User: What chemical problem does this site on the chemosensory pili protein ChpA from Thermosporothrix pose for a nanobody?

The target sequence is: MQRPIVVIDDSPTIRKILEVTLRRAGYPVTTFPDGVLALKTLLNEPVEPIPSLFILDIDLPQMNGFEIARYLKKKPVLSEVPLLFISRHCGVVQRLKARLLGAHSFLTKPFTTTCITATVSTLFQEIHNDEQTNSGPIVH

The starting nanobody is: EVKLVESGGGLVQPGGSLRLSCAASGSISDYVVEGWYRQTPGKQRDLVADILFNGSIDYGDSVKGRFTISRDNTKNTVYLQMNSLKPEDTAVYYCYGLYGGRGRYWGQGTQVTVSS

Modelled complex:
């Protein structure tokens, strides 16, 4: 079963843009409108299919993307899944928090469909290379 | 709708121990996460420990190995056992919980002071 990109964002517009754009680029996509629903779905047993990438909106109500990432990483089969954070804010503090959680990339809203596709493609390419060198995440 | 009541704080010497309790009122079948944060003056609240609905536990780096969080589901109560206390553990400790359809709730806070 093909491993989906999992998107967690409370904006129906953003979820649709990411879903359509990434599916057109050949990636299967699953979306969640909030972090609680995502965690309850992903942390039950068993996790199948295991996601290929988490795209997390930092600016979620109730449970922000950093909190979601922290809980996801506690489940061993999910702890190695790459992270891409999305935010309206691109300050140094937010980028440092993402890096400390092991994020592979960071994308600032608003973004174009070309930017989304390029970011995800580059991220998967860098993950492949990093598996042979054990490099840390790249924040961009 | 949900009321969180902390107890167990106080003054203790370095190397000592304290046990905090946090009781939640009402039905909590929609429990997502419960735990503690702490805050020193002029800083934001930092995670001390929490327990997720699936039993997963997380600790802040500075307390790992010294603090233990546990939950009594029959009493809807979360406990924080704090051992080997240090002056840097001095803070206001806030119980907190996230409940699916009801949102995030905080206790009033309890002072823990570690001083000789």
């Amino acid at each position: 079963m093909q491993r989906p990109i999992v998107v967690i964002d409370d904006s129906p517009t953003i979820r649709k843009i990411l879903e359509v754009t990434l599916r057109r680029a050949g990636y299967p996509v699953t979306t969640f409108p909030d972090g609680v629903l995502a965690l309850k779905t992903l942390l039950n047993e068993p996790v199948e299919p295991i996601p290929s990438l988490f795209i997390l909106d930092i600016d979620l109500p109730q449970m922000n993307g950093f909190e979601i990432a922290r809980y996801l990483k506690k489940k061993p089969v999910l702890s190695e899944v790459p992270l891409l954070f999305i935010s309206r804010h691109c300050g140094v503090v937010q980028r440092l928090k993402a890096r400390l959680l092991g994020a592979h990339s960071f994308l600032t809203k608003p973004f174009t469909t070309t930017c989304i596709t390029a970011t995800v493609s580059t991220l998967f390419q860098e993950i492949h290379n990093d598996e042979q060198t054990n490099s840390g995440p790249i924040v961009h | 709708e949900v009321k969180l009541v902390e107890s167990g704080g106080g003054l203790v010497q370095p190397g000592g121990s304290l046990r905090l309790s946090c009781a939640a009122s009402g039905s909590i079948s929609d429990y997502v996460v419960e735990g503690w944060y702490r805050q020193t003056p002029g800083k934001q609240r930092d995670l001390v420990a929490d327990i997720l609905f699936n039993g997963s536990i997380d600790y802040g780096d500075s307390v790992k190995g010294r603090f233990t969080i546990s939950r009594d589901n029959t009493k809807n109560t979360v406990y924080l056992q704090m051992n080997s206390l240090k002056p840097e553990d001095t803070a206001v400790y806030y119980c907190y919980g996230l409940y699916g359809g009801r949102g995030r709730y905080w206790g009033q806070g309890t002072q823990v002071t570690v001083s000789s």

Expert: The site is largely helical and mixes greasy side chains with charged ones. The target's V36, L39, L43, M63 and Y71 offer nonpolar surface, but among them lie the basic K40, R70 and K74 and the acidic E67. A binder has to cover the former without burying the latter unpaired. All structures and effects on binding here are computed predictions, not laboratory measurements. Numbering is sequential along each chain, not by an antibody scheme.

User: How does R104→V in the nanobody's CDR3 fare?

Expert: This mutant is expected to be a much weaker binder than the starting design. R104 forms a salt bridge with the target's E67 and a hydrogen bond to the backbone of its Q62. Valine's short hydrocarbon side chain can do neither, and no reliable binding pose emerges.

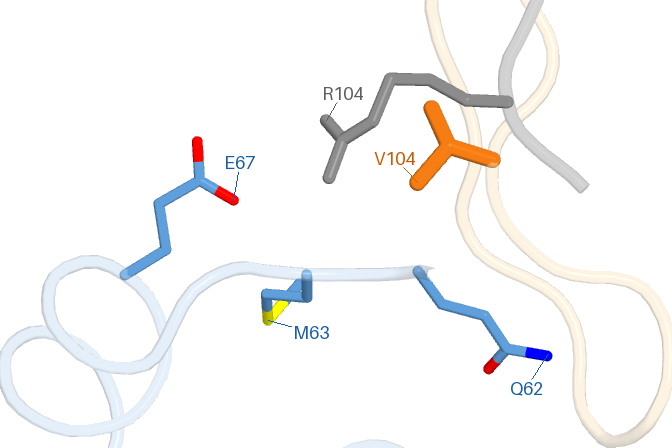
R104→V near the target's Q62, M63 and E67, with the old side chain gray, the new one orange and target residues blue. Each close-up shows one of several predicted models, with close polar atoms joined by dashes; a bond that most other predictions lack is treated as absent in the text.

User: What about F53→L in CDR2?

Expert: It is far inferior by the score. F53 rests against the target's L39, K40 and L43, whereas the leucine mutant cannot be placed with confidence. Leucine is still hydrophobic, so the patch probably needs the breadth of a flat ring.

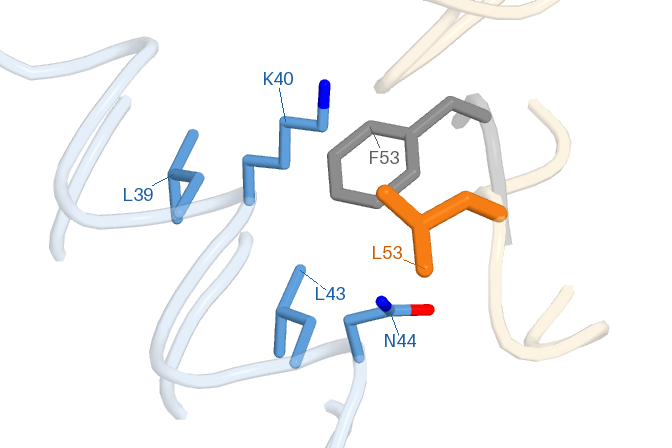
F53→L beside the target's L39, K40, L43 and N44.

User: And the polar substitution R104→N?

Expert: Much weaker binding is expected, and the complex has no dependable geometry. Asparagine can donate hydrogen bonds, but it is neutral and short, so it is unlikely to replace arginine's links to the target's E67 and Q62.

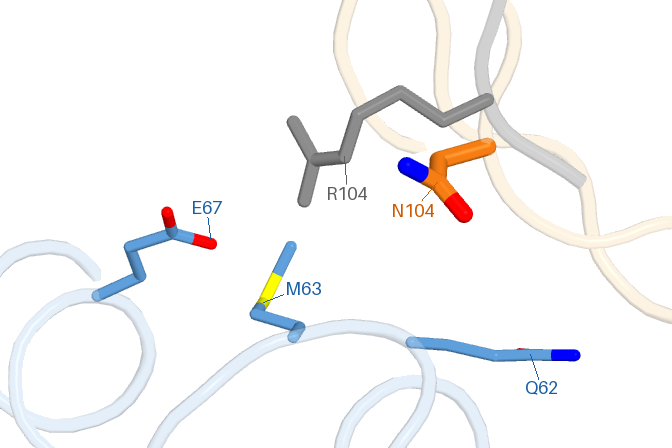
R104→N with the target's Q62, M63 and E67.

User: What does G100→D do in CDR3?

Expert: The score is essentially unchanged. Glycine has no consistent contact with the target, while aspartate forms a salt bridge with its K40. The new pair may only repay the cost of taking both charges partly out of water. The starting design stays in place.

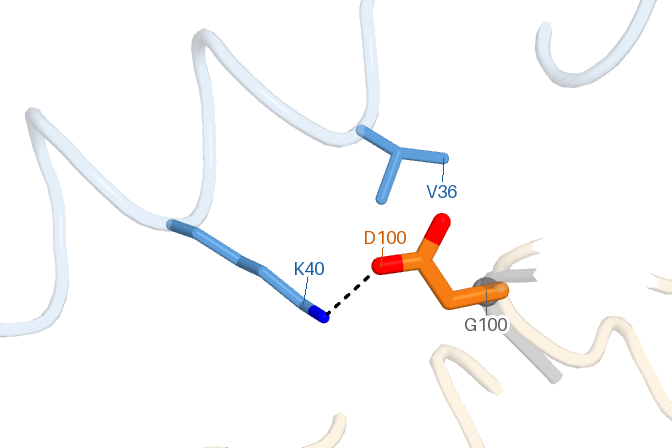
G100→D near the target's V36 and K40.

User: How about D50→A in CDR2?

Expert: The mutant is expected to be a far weaker binder. D50 pairs with the target's R70 and both hydrogen-bonds to and lies against its Y71. Alanine removes the carboxylate, and no trustworthy pose remains, which suggests that this polar cluster helps fix the nanobody's orientation.

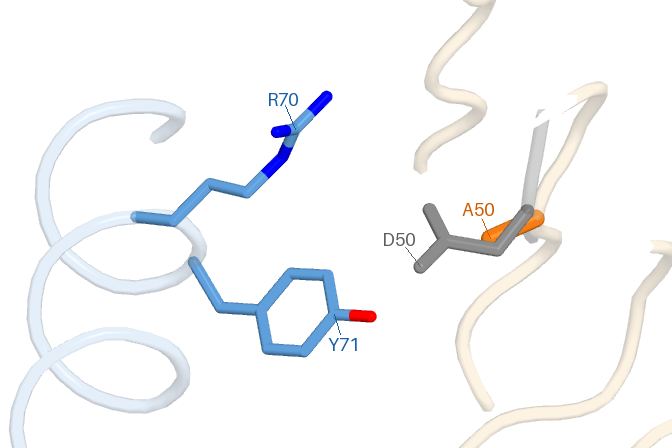
D50→A beside the target's R70 and Y71.

User: What happens with N54→I, also in CDR2?

Expert: By the score it is greatly inferior. N54 only grazes the target's L43, yet with isoleucine the binding mode becomes uncertain. So faint a contact does not explain the loss. Asparagine tolerates backbone angles that isoleucine resists, so it may support the turn that presents the neighboring F53.

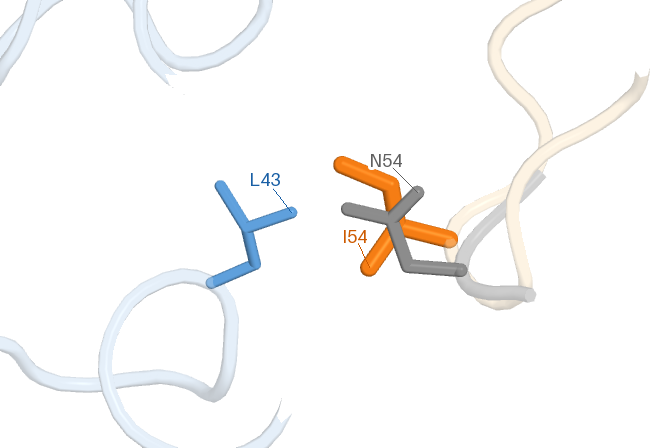
N54→I next to the target's L43.

User: And L52→Y in the same loop?

Expert: A much weaker binder is expected. L52 sits against the ring of the target's Y71, and the tyrosine mutant finds no convincing pose. A longer, rigid side chain with a hydroxyl may not fit the space that leucine fills.

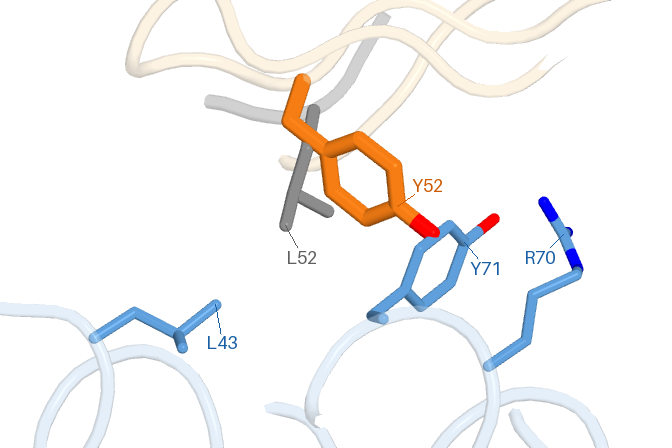
L52→Y laid onto the earlier design's pose, with the target's L43, R70 and Y71.

User: What comes of G103→N in CDR3?

Expert: It is plainly inferior by the score. G103 brushes the target's Q62, while asparagine makes no lasting contact, and the nanobody's R102 comes to lean on Q62. That added contact does not compensate. Glycine's flexibility may help the loop position R104.

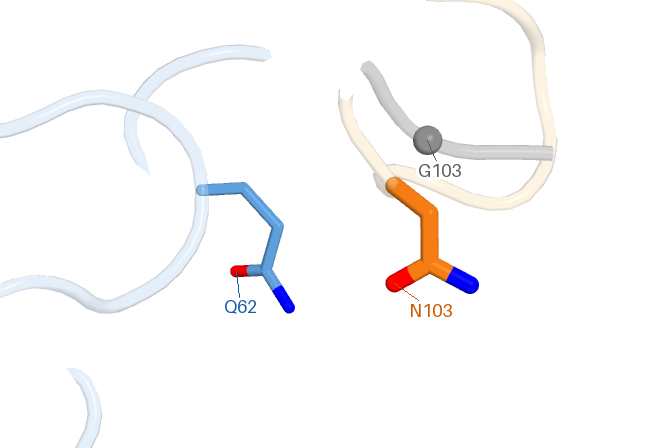
G103→N near the target's Q62.

User: How does L52→I compare?

Expert: It is about level with the starting design by the score. Isoleucine packs against the target's Y71 as leucine does, so an aliphatic side chain of this size seems to serve with either branching pattern. The substitution is not kept.

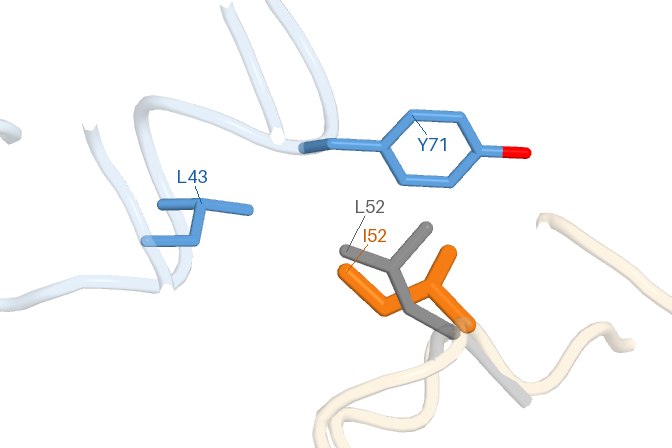
L52→I with the target's L43 and Y71.

User: What about Y31→I in CDR1?

Expert: This mutant is expected to be a stronger binder and becomes the best design so far. Y31 makes only glancing contact with the target's K40, and isoleucine makes no persistent contact at all. The contacts do not account for the gain, though removing a bulky ring might let CDR1 settle more comfortably. Subsequent mutants carry I31.

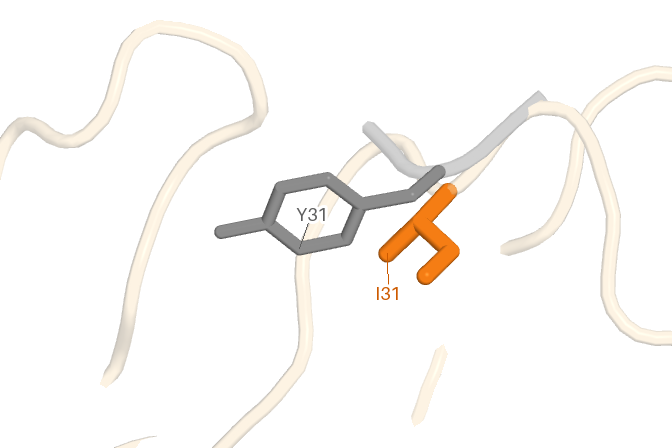
Y31→I, with no target residue close enough to be drawn.

User: With I31 in place, what does L52→I do?

Expert: The score hardly moves relative to the best design so far. Both side chains again lie against the target's Y71, so they appear interchangeable in this background too. L52 is retained.

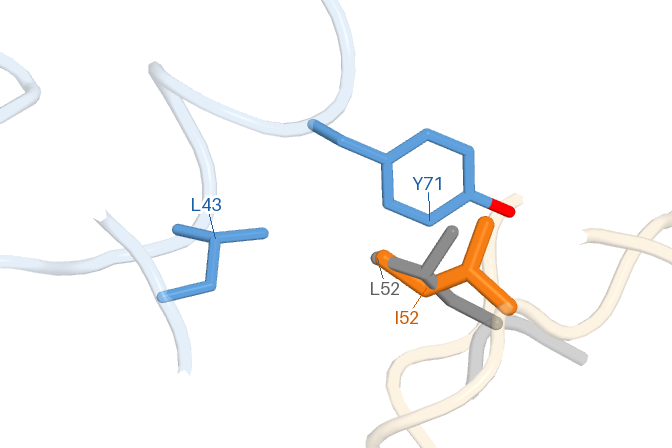
L52→I in the I31 background, beside the target's L43 and Y71.

User: And R104→I?

Expert: It is expected to bind far more weakly than the best design so far, and it has no well-defined pose. Isoleucine is bulkier than valine but equally unable to pair with the target's E67 or hydrogen-bond to the Q62 backbone. Hydrophobic bulk appears to be no substitute for those links.

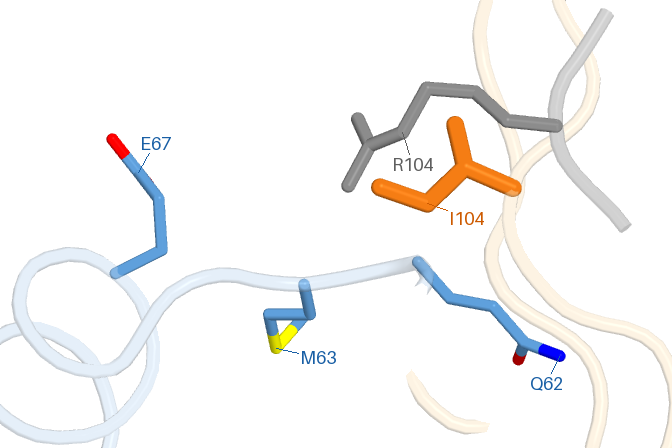
R104→I near the target's Q62, M63 and E67.

User: How does V33→I in CDR1 turn out?

Expert: It is superior by the score and is carried forward, with I31, as the best design so far. In this background, valine and isoleucine alike only skim the target's M63 and Y71, and the differences appear elsewhere. The nanobody's V32 now packs against M63, its L52 reaches the target's L39, and its D50 gains a backbone hydrogen bond with Y71.

Meanwhile, a salt bridge from the nanobody's D30 to the target's K40 disappears, as does contact between F53 and the target's N44. The extra methylene plausibly nudges nearby side chains into a closer fit that outweighs those losses.

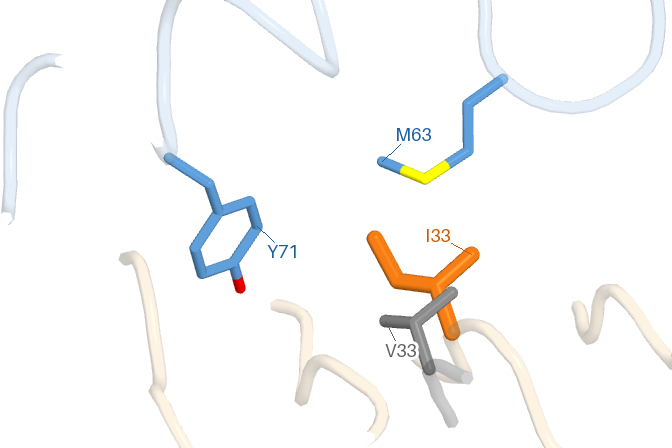
V33→I with the target's M63 and Y71.

User: What is the effect of F53→I?

Expert: The mutant is far inferior by the score to the best design so far. Phenylalanine covers the target's L39 and K40, but isoleucine lies against L43 and N44, and the pose shifts. The nanobody's V32 leaves the target's V36 and M63 for L39, and framework residue L47 loses contact with the target's R70. D30 regains its contact and salt bridge with K40, without rescuing the result. As with leucine, a smaller aliphatic group seems unable to stand in for the ring.

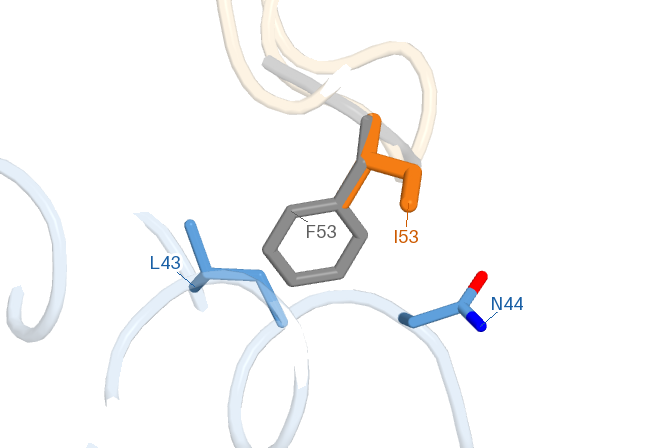
F53→I with the old binder laid onto the new pose, beside the target's L43 and N44.

User: And I28→T in CDR1?

Expert: Binding is expected to be about the same. Neither side chain steadily touches the target, which probably explains why a more polar residue matters so little here. The best design so far keeps I28.

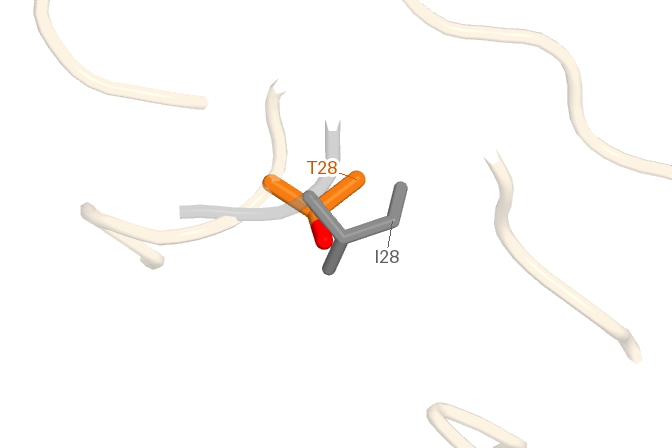
I28→T, with no target residue near enough to be shown.

User: What about R104→T?

Expert: This is expected to be a much weaker binder. Threonine just brushes the target's Q62, giving up both the hydrogen bond to its backbone and the salt bridge with E67. The loss seems to spread: the nanobody's V32 and L52 both come off the target's M63, and its S56 loses a backbone hydrogen bond with Y71. The salt bridge between D30 and K40 returns, again without making up the difference.

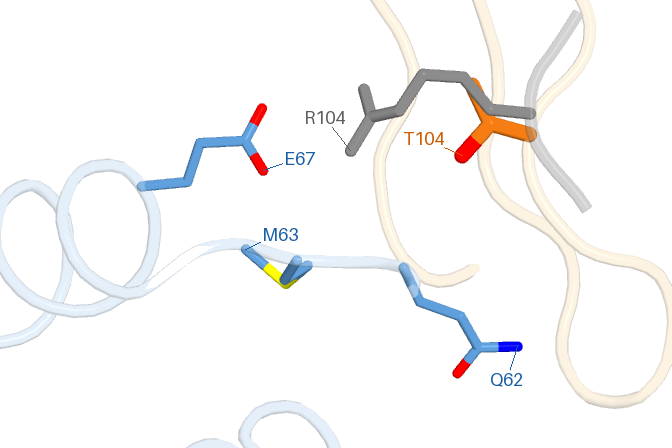
R104→T beside the target's Q62, M63 and E67.

User: How does R104→Q do?

Expert: It is far inferior by the score, and no credible pose is found. Glutamine reaches further than asparagine and can donate hydrogen bonds, but it has no charge to offer the target's E67. Every replacement tried here is both neutral and shorter than arginine, so charge and reach may each matter.

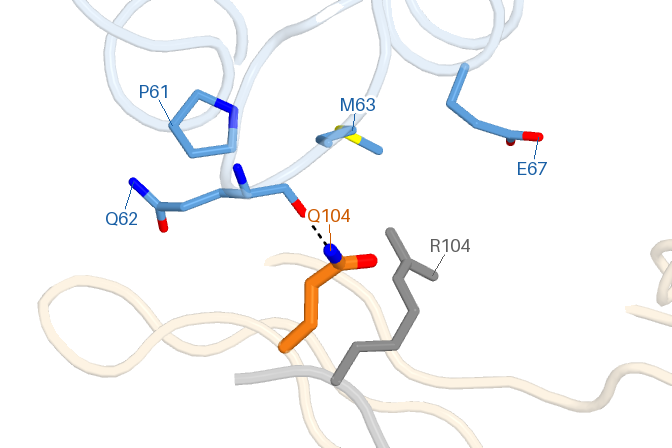
R104→Q with the target's P61, Q62, M63 and E67.

User: And V32→L in CDR1?

Expert: Far weaker binding is expected. V32 nestles against the target's V36 and M63, while the leucine mutant has no settled position on the target. Leucine extends further and branches differently, so it may crowd a spot that valine already fills. V32 stays.

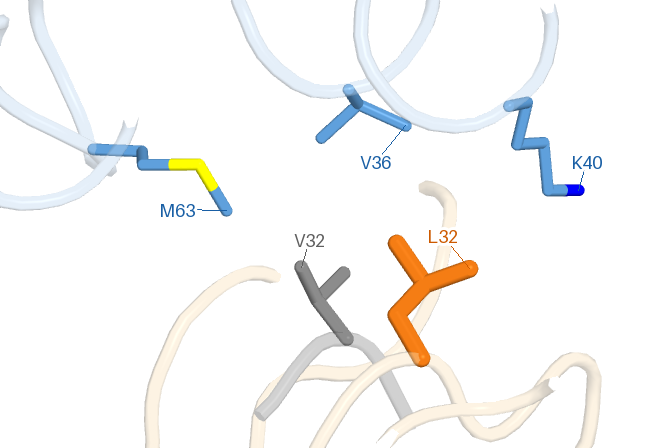
V32→L near the target's V36, K40 and M63.

User: Which design is best overall?

Expert: The one carrying Y31→I + V33→I. It is expected to be a much stronger binder than the starting nanobody, although its predicted interface is only moderately confident.

Its sequence is: EVKLVESGGGLVQPGGSLRLSCAASGSISDIVIEGWYRQTPGKQRDLVADILFNGSIDYGDSVKGRFTISRDNTKNTVYLQMNSLKPEDTAVYYCYGLYGGRGRYWGQGTQVTVSS

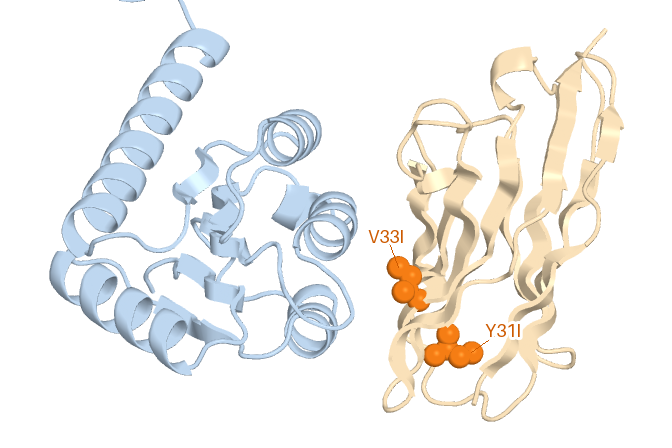
The whole final complex, with the target pale blue, the nanobody pale orange and the side chains that differ from the start as orange spheres.

User: So what does this target want from a binder?

Expert: The predictions favor complementary charges around closely fitted nonpolar packing. In CDR3, they favor arginine at 104, reaching the target's E67 and the backbone of Q62. In CDR2, they favor aspartate at 50, engaging the target's R70 and Y71. The nanobody's D58 also pairs with R70 and K74, S56 and I57 add backbone hydrogen bonds, and L47 and L98 add packing, though no mutant tests those positions.

For the nonpolar surface, the predictions favor phenylalanine at 53 over the target's L39 and K40, leucine or isoleucine at 52 against Y71, and compact valine at 32 against V36 and M63. Isoleucine is preferred at 31 and 33, apparently for indirect reasons, while position 28 tolerates threonine.

They disfavor short neutral residues at 104, removing the acid at 50, aliphatic replacements at 53, and bulkier side chains at 32 or 52. N54 and G103 are best left alone despite their faint contacts, possibly because they shape the loops. Adding a salt bridge to the target's K40 brings no evident predicted benefit, so the fit of the whole interface seems to matter more than an extra contact.